# Fitting an antibody Fv to a halobacterial IS5 transposase

Let's begin with the surface the binder covers. Our target is an IS5 family transposase from Halobacteria, possibly a single domain of it. The patch combines an arginine-bearing helix near the amino terminus, a largely nonpolar helical stretch further along, and an acidic loop.

Here is the target: MASLRRLAWMCRNLAKQHVDDPDVPAAPDGADGYAQWTQIALILFRVELEKSLRETEDYLNEMPGVLAVFDLDEAPHYSSFCRWENEYRMRELRRLLRA

And here is our starting Fv: VH: QVQLVQSGAEVKKPGASVKVSCKASGYSFTYYNIHWVRQAPGQGLEYMGWIRRKSGATNYAQKFQGRVTMTRDTSISTVYMEVRRLRSDDTAVYYCATLNSKGDVWGQGTLVTVSS VL: DIVMTQSPSSLSASVGDRVTITCRASQNGYYLVHWYQHEPGKAPKLLIYAADKLAGGVTSRFSGSGSGTDFTLTISTLQPEDFATYYCLQLGETLFTFGGGTKVDIK

This is the structural model for those sequences.
Amino acid sequence: MASLRRLAWMCRNLAKQHVDDPDVPAAPDGADGYAQWTQIALILFRVELEKSLRETEDYLNEMPGVLAVFDLDEAPHYSSFCRWENEYRMRELRRLLRA
Amino acid sequence: QVQLVQSGAEVKKPGASVKVSCKASGYSFTYYNIHWVRQAPGQGLEYMGWIRRKSGATNYAQKFQGRVTMTRDTSISTVYMEVRRLRSDDTAVYYCATLNSKGDVWGQGTLVTVSS
Amino acid sequence: DIVMTQSPSSLSASVGDRVTITCRASQNGYYLVHWYQHEPGKAPKLLIYAADKLAGGVTSRFSGSGSGTDFTLTISTLQPEDFATYYCLQLGETLFTFGGGTKVDIK
Repeated sequence: MASLRRLAWMCRNLAKQHVDDPDVPAAPDGADGYAQWTQIALILFRVELEKSLRETEDYLNEMPGVLAVFDLDEAPHYSSFCRWENEYRMRELRRLLRA
Repeated sequence: QVQLVQSGAEVKKPGASVKVSCKASGYSFTYYNIHWVRQAPGQGLEYMGWIRRKSGATNYAQKFQGRVTMTRDTSISTVYMEVRRLRSDDTAVYYCATLNSKGDVWGQGTLVTVSS
Repeated sequence: DIVMTQSPSSLSASVGDRVTITCRASQNGYYLVHWYQHEPGKAPKLLIYAADKLAGGVTSRFSGSGSGTDFTLTISTLQPEDFATYYCLQLGETLFTFGGGTKVDIK
């Protein structure tokens, strides 16, 4: 069975390859400030899990070892996912998962 | 800053139970998972499991499954760890900790002595 | 199950020495590792998180490296205050596991 950590690493790597600033800290100024690579990695992770925004927040918080792959101690609030998925070109992001 | 303050040392007989408390104070405790770790005399650190304060969700390492129960009382920012059917090899210092990459915080430890 | 083996179990070194401690996983589970310093009578202290990132307030004499199955903690120039036991912590998906520890004694 493929581990969720393997999926998280894939999402992290794809996101970092996609952005201009892959070395920015994941949460440089607290819970509401997330690097673009982190936002994208978490969006990709949710898309592959096929879970709701609320379910993804809860799921990540019960998997502290998976959170650590995203350099996080706590999952973003589900409303952050909602905002990000409205801001990004989701067709482009979904293509990253198929490349 | 977060602080974790644990209940005091306890002496128990084999077969009894012990319940150790861990009270969080300071900024924004609600979101952290609280992990429990113990160290028996002359031994290394041993991971026991965690409780998520917000939801009450728990996860226990296999060795402790069935003997350990973690609970919380969010009204007083406190989590509890109970070990039942104590044996002499449960003598240890028990720690609660955040095990976070940022702001890693440990309780001061609680010595539990199990002797006949 | 993945077993973490930490080595050596103990070592003696002089002030100024370079010290290397390893943790090895029995198979690649895509784990991250944290490294802790533990002095008797004190709570453990985080030194390195996510295999290679220095924790806040920790001297840069400590460094971590590795991925997959092999992880190392390095103390570049051992100081008297580094006399302690060191533990790796393997971050499993939902649960964590400590290595057996490495006691560092100063000659």

Every structure and effect we discuss comes from comparing computer predictions, and none is measured. Numbering is sequential along each chain. Binder residues carry VH or VL, and all others belong to the target.

At the outset, VH lies over Asn61, Glu62, Pro64, Asp73 and Glu74, while VL covers the amino-terminal helix and much of Met63 to Val69. Each trial modifies the best design so far, which we call the parent sequence.

## Trial 1: VH Tyr32Ala

Relative to the parent sequence, VH Tyr32Ala strengthens the predicted association with the target. Both side chains only graze Glu74 from CDR-H1, and VH Arg52 loses its salt bridge to that glutamate, so the contacts don't explain the gain. We carry the alanine forward.

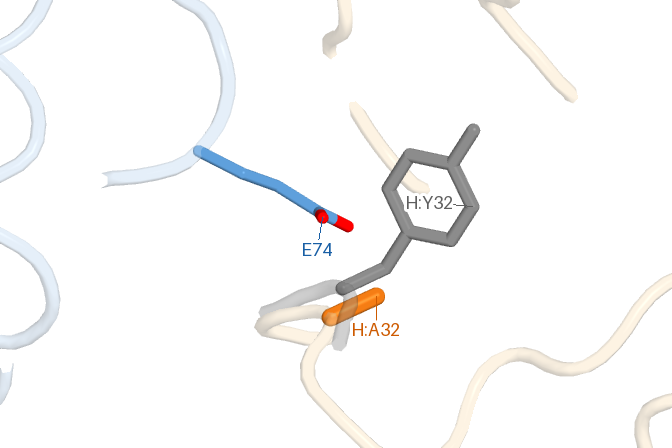
VH Tyr32Ala near Glu74, with the old side chain gray, the new one orange and target residues blue. Here and below, any dashes link polar atoms that lie close in one sampled model; the description keeps to bonds found in a majority of the models.

## Trial 2: VH Asn33His

With VH Asn33His included, the binder is expected to underperform the parent sequence. Histidine keeps asparagine's hydrogen bond to the Asn61 backbone, and its ring rests against Asn61 and Pro64. Elsewhere, contacts reshuffle: VL Tyr30 gains hydrogen bonds, but VH Ala57 leaves Glu62 and VL Tyr31 stops packing against Trp9. In this setting, the losses may outweigh the gains.

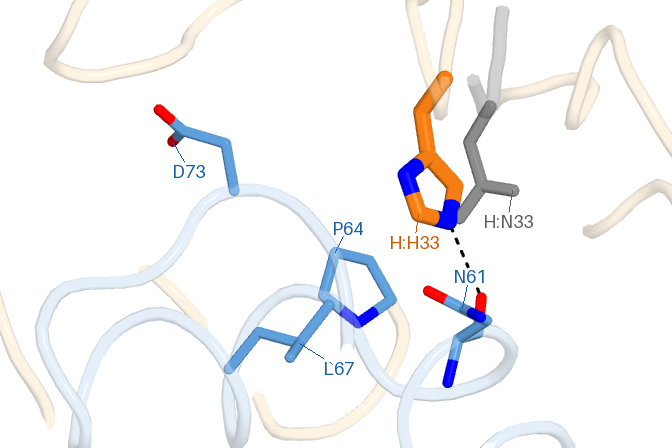
VH Asn33His among target Asn61, Pro64, Leu67 and Asp73.

## Trial 3: VH Ser55Asn/Ala57Leu

For VH Ser55Asn/Ala57Leu, the computed effect on binding is unfavorable. In CDR-H2, VH position 55 still just brushes Glu62, and leucine leans on that glutamate as alanine did. A larger hydrophobic group may suit an acidic neighbor poorly, though VL Tyr31 also loses contacts with Trp9 and Arg12. We keep neither substitution.

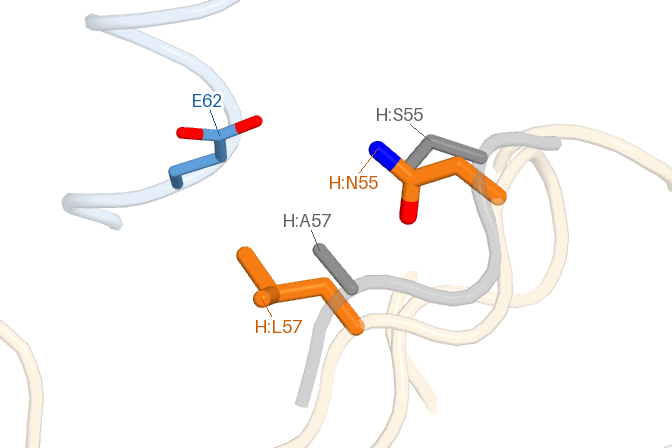
VH Ser55Asn/Ala57Leu beside target Glu62.

## Trial 4: VH Asn33His and VL Gly29Asp/Thr94Phe

Compared with the parent sequence, VH Asn33His with VL Gly29Asp/Thr94Phe leaves the modelled association about the same. Where glycine hardly reached Arg5, aspartate forms a salt bridge with it and hydrogen-bonds to Ser3. Phenylalanine takes threonine's place against Met63, and histidine again adds packing. But VH Ser101 loses its bonds to Asp73, perhaps cancelling these gains. The parent sequence stands.

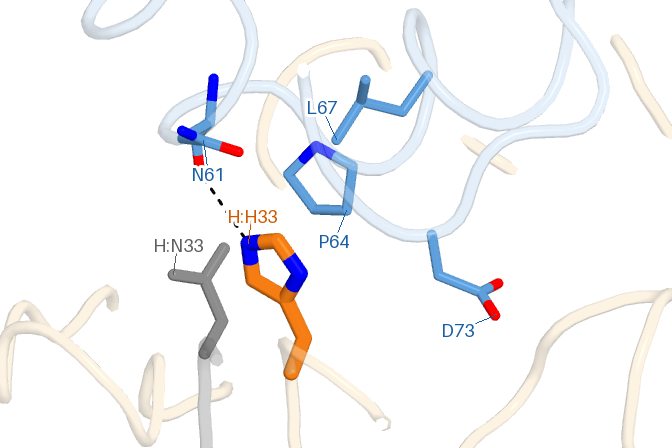
VH Asn33His with target Asn61, Pro64, Leu67 and Asp73.

## Trial 5: VH Tyr31Ser/Asn33His

Carrying VH Tyr31Ser/Asn33His, the binder is predicted to fall far behind the parent sequence. Serine gives up tyrosine's faint touch on Glu74, and the whole pose shifts. VH position 33 trades the Asn61 backbone for packing against Asp71, while VH Ser101 lets go of Asp73. That displacement probably accounts for the damage, and we drop the pair.

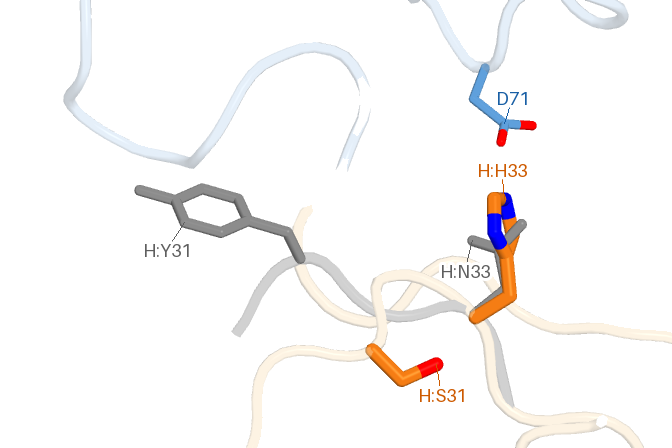
VH Tyr31Ser/Asn33His near target Asp71, with the old binder laid onto the new pose.

## Trial 6: VH Ser101Thr and VL Tyr31Gln/Leu32Asn

The predicted effect of VH Ser101Thr with VL Tyr31Gln/Leu32Asn on binding is favorable. In CDR-L1, leucine lay against Ala68 and Val69. Asparagine instead meets Arg5 and uses its amide to hydrogen-bond with Trp9 and the Gly65 backbone. Glutamine retains only Trp9 from tyrosine's broad network, which also reached Arg12, Ala68, Val69 and Asp71.

In CDR-H3, threonine loses serine's side-chain bond to Asp73, keeps the backbone one, and settles against Ala68. Bridging two target helices with an amide may help, but we cannot divide the credit. All three go forward.

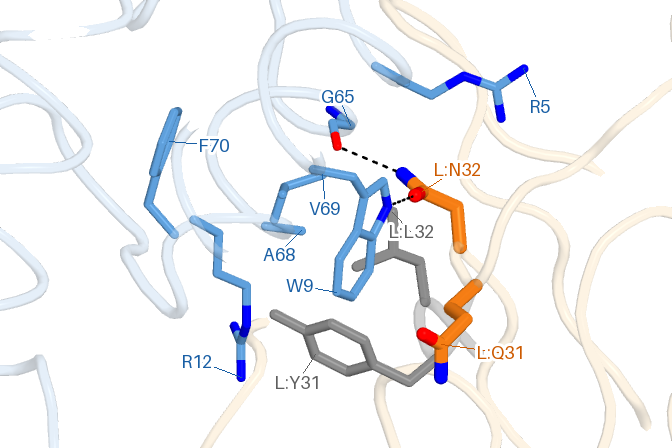
VL Tyr31Gln/Leu32Asn facing target Arg5, Trp9, Arg12, Gly65, Ala68 and Val69.

## Trial 7: VH Asn33His and VL Thr94Phe

Relative to the new parent sequence, VH Asn33His with VL Thr94Phe strengthens the computed association. Histidine preserves the Asn61 backbone bond, adds one to the Asp73 backbone, and lies against Pro64, a role that suits a ring with two nitrogens. Phenylalanine replaces threonine on Met63, offering more nonpolar surface.

We have met both before without benefit, so the surrounding sequence seems to matter: only now does histidine bond to Asp73. Both join the parent sequence.

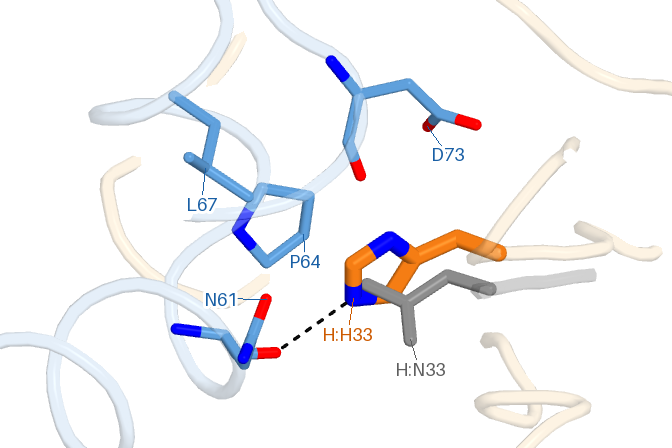
VH Asn33His beside target Asn61, Pro64, Leu67 and Asp73.

## Trial 8: VH Thr30Pro and VL Phe96Tyr

With VH Thr30Pro and VL Phe96Tyr, we expect the binder to track the parent sequence closely. Tyrosine covers Pro64 and Gly65 as phenylalanine did, and its hydroxyl bonds to the Pro64 backbone. Proline, like threonine, only skims the acidic loop, while VH Lys54 loses its salt bridge to Glu74. These changes may offset each other or simply matter little. Neither substitution is kept.

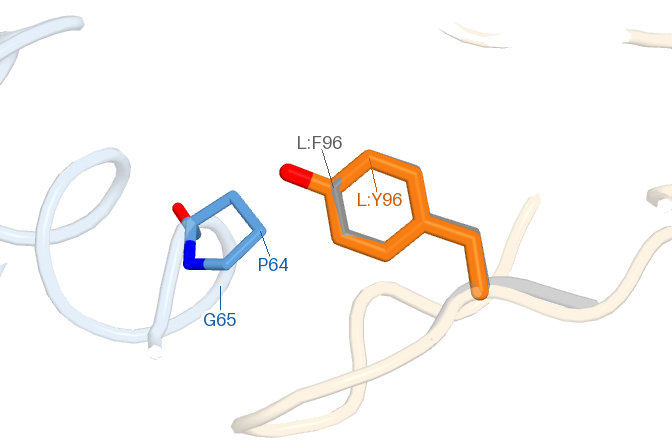
VL Phe96Tyr over target Pro64 and Gly65.

## Trial 9: VH Lys102Val

For VH Lys102Val, the modelled effect on binding is essentially null. This CDR-H3 position exchanges a hydrogen bond to the Ala27 backbone for nonpolar contact with Leu72, apparently an even trade. Lysine stays.

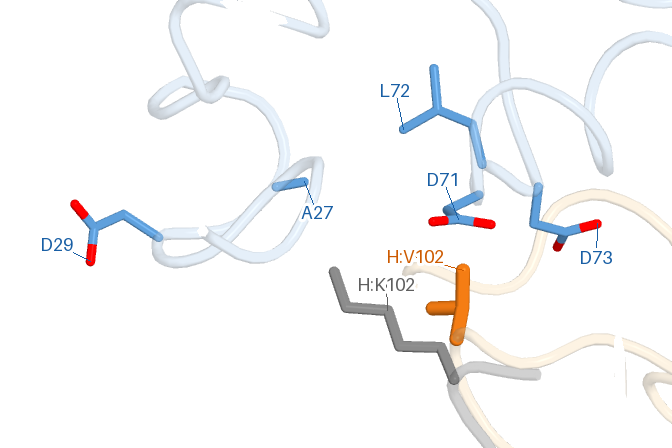
VH Lys102Val among target Ala27, Asp29, Asp71, Leu72 and Asp73.

## Trial 10: VH Thr30Asp

Against the parent sequence, VH Thr30Asp hardly alters the predicted association. Threonine only brushed Asp73 and Glu74, and aspartate makes no lasting contact. VH Arg52 loses its salt bridge to Glu74, suggesting that this bridge contributes little. We retain threonine.

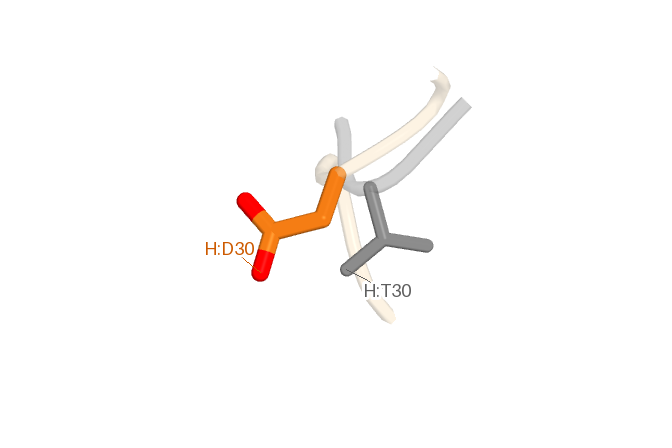
VH Thr30Asp, with no target residue close enough to draw.

## Trial 11: VL Asn32Pro/Glu93Ser

With VL Asn32Pro/Glu93Ser in place, the binder is predicted to underperform the parent sequence badly. Proline, which cannot donate a hydrogen bond, forfeits asparagine's contacts with Arg5, Trp9 and Gly65. In CDR-L3, serine finds bonds to Met1 and Arg5, but lacks glutamate's bonds to Ser3 and the Leu4 backbone and its packing against Leu4, Arg5 and Val66. Either substitution could be responsible, and we discard both.

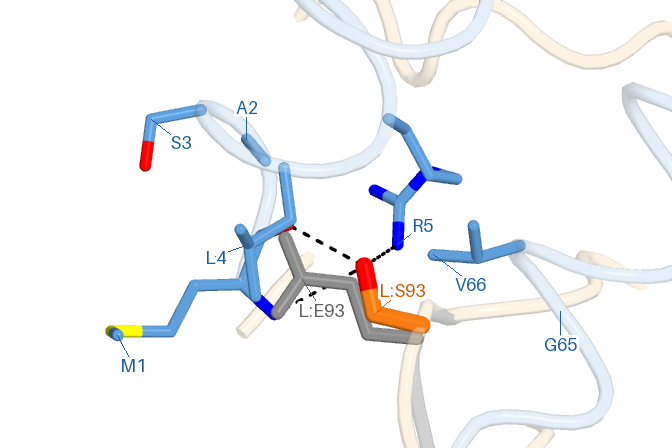
VL Glu93Ser beside target Met1 to Arg5, Gly65 and Val66.

## Trial 12: VL Gly29Pro/Tyr30Pro/Asn32Gly

The computed effect of VL Gly29Pro/Tyr30Pro/Asn32Gly on binding is roughly neutral. VL position 29 remains marginal, while VL Pro30 touches Arg5 and Trp9 where tyrosine covered Ser3, Arg5 and Arg6. Glycine loses all of asparagine's contacts, but VL Gln31 gains Val69 and VL Gly92 gains a backbone bond to Gly65. So VL Asn32 appears replaceable, at least in this company. The parent sequence is unchanged.

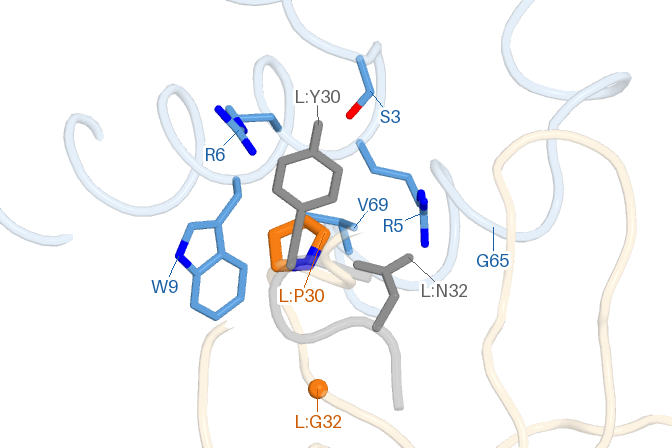
VL Tyr30Pro/Asn32Gly with target Ser3, Arg5, Arg6, Trp9, Gly65 and Val69.

## Trial 13: VH Arg52Asn and VL Phe94His

Relative to the parent sequence, VH Arg52Asn with VL Phe94His makes little difference to the modelled association. The short, neutral asparagine loses the Glu74 salt bridge and scarcely reaches Asn61. Histidine keeps a ring against Met63 and adds a bond to the Glu62 backbone, which may compensate. We adopt neither.

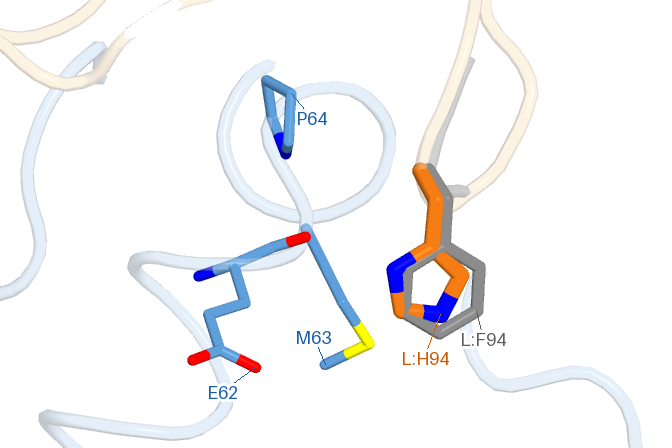
VL Phe94His beside target Glu62, Met63 and Pro64.

## Trial 14: VL Gln31His

With VL Gln31His included, the binder is expected to keep pace with the parent sequence. Both side chains rest against Trp9, whose broad ring seems to accept either. The bonds from VL Gln90 and VL Leu91 to Arg5 disappear at no evident cost. Glutamine stays.

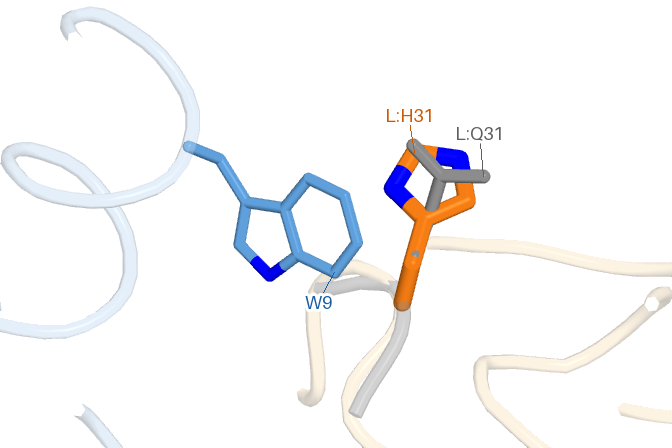
VL Gln31His next to target Trp9.

## Trial 15: VL Glu93Phe

For VL Glu93Phe, the predicted effect on binding is strongly unfavorable. Phenylalanine keeps the backbone bond to Gly65 and spreads over Met1, Ala2, Leu4 and Arg5, but loses Val66 and the hydrogen bonds to Ser3 and the Leu4 backbone.

Why might that matter? The start of a helix exposes backbone NH groups, which a carboxylate can cap and a phenyl ring cannot. The serine in trial 11 lacks those same bonds, supporting this reading. We keep glutamate.

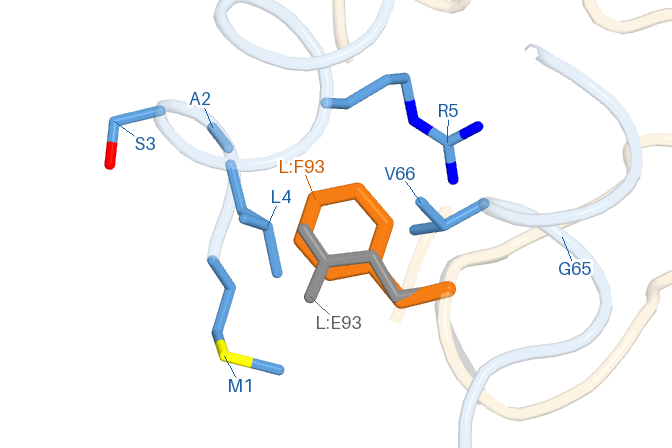
VL Glu93Phe beside target Met1 to Arg5, Gly65 and Val66.

## Trial 16: VH Tyr31Phe/Lys54Arg and VL Leu91Val

Compared with the parent sequence, VH Tyr31Phe/Lys54Arg with VL Leu91Val weakens the computed association. Phenylalanine loses tyrosine's glancing contact with Asp73, while arginine preserves lysine's salt bridge to Glu74. Valine lacks leucine's backbone bond to Arg5, and VL Phe96 slips off Gly65. Branching close to the backbone may disturb CDR-L3, although this trial doesn't isolate that. None goes forward.

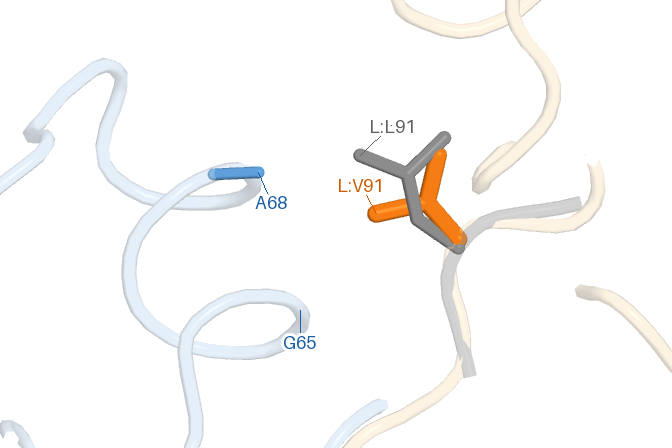
VL Leu91Val near target Gly65 and Ala68.

## Trial 17: VH His33Tyr/Ala57Pro and VL Gly92Glu

With VH His33Tyr/Ala57Pro and VL Gly92Glu, the binder is predicted to trail the parent sequence by a wide margin. It cannot be placed reliably on the target, so we have no new contacts to read. Previously, histidine linked Asn61 and Asp73, alanine had no lasting contact, and glycine sat lightly against Arg5 and Gly65. Crowding by tyrosine or glutamate is plausible, as is strain from proline. We set all three aside.

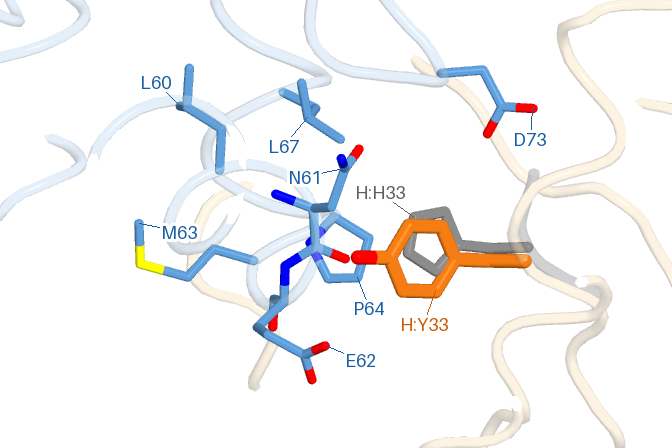
VH His33Tyr laid onto the earlier pose, near target Leu60 to Pro64, Leu67 and Asp73.

## What this target wants from a binder

Our best design comes from trial 7, with predicted binding far better than the start. It carries VH Tyr32Ala/Asn33His/Ser101Thr and VL Tyr31Gln/Leu32Asn/Thr94Phe.

Here is its sequence: VH: QVQLVQSGAEVKKPGASVKVSCKASGYSFTYAHIHWVRQAPGQGLEYMGWIRRKSGATNYAQKFQGRVTMTRDTSISTVYMEVRRLRSDDTAVYYCATLNTKGDVWGQGTLVTVSS VL: DIVMTQSPSSLSASVGDRVTITCRASQNGYQNVHWYQHEPGKAPKLLIYAADKLAGGVTSRFSGSGSGTDFTLTISTLQPEDFATYYCLQLGEFLFTFGGGTKVDIK

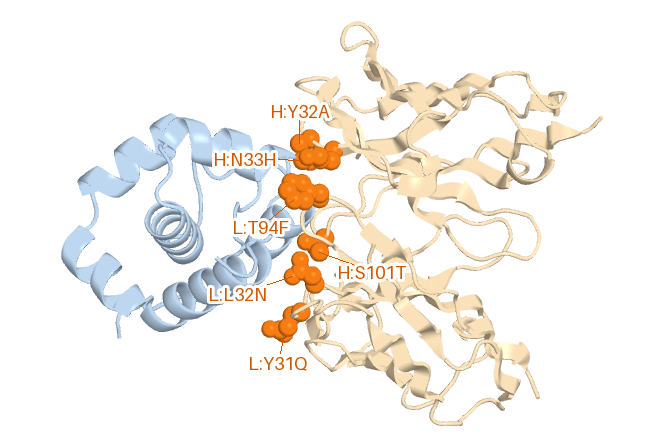
The final complex, with the target pale blue, the binder pale orange and side chains differing from the start as orange spheres.

The predictions most clearly favor glutamate at VL 93, hydrogen-bonding to the start of the target's first helix. Over Met63 and Pro64, the favored design places rings: VH His33, VH His35, VH Trp50, VL Phe94 and VL Phe96. Histidine at VH 33 also links the Asn61 and Asp73 backbones, though its value depends on context.

The predictions also favor a small alanine at VH 32 and, as a group, threonine at VH 101 with amides at VL 31 and VL 32 beside Trp9. Individual salt bridges to Glu74 look dispensable, and VH 30 and VH 102 tolerate the alternatives tried.

They argue against replacing VL Glu93, and suggest caution with added bulk at VH 33, VH 57 and VL 92 or changes at VH 31 and VL 91, although those cautions rest on combined substitutions. On this surface, extra contacts alone do not guarantee stronger predicted binding.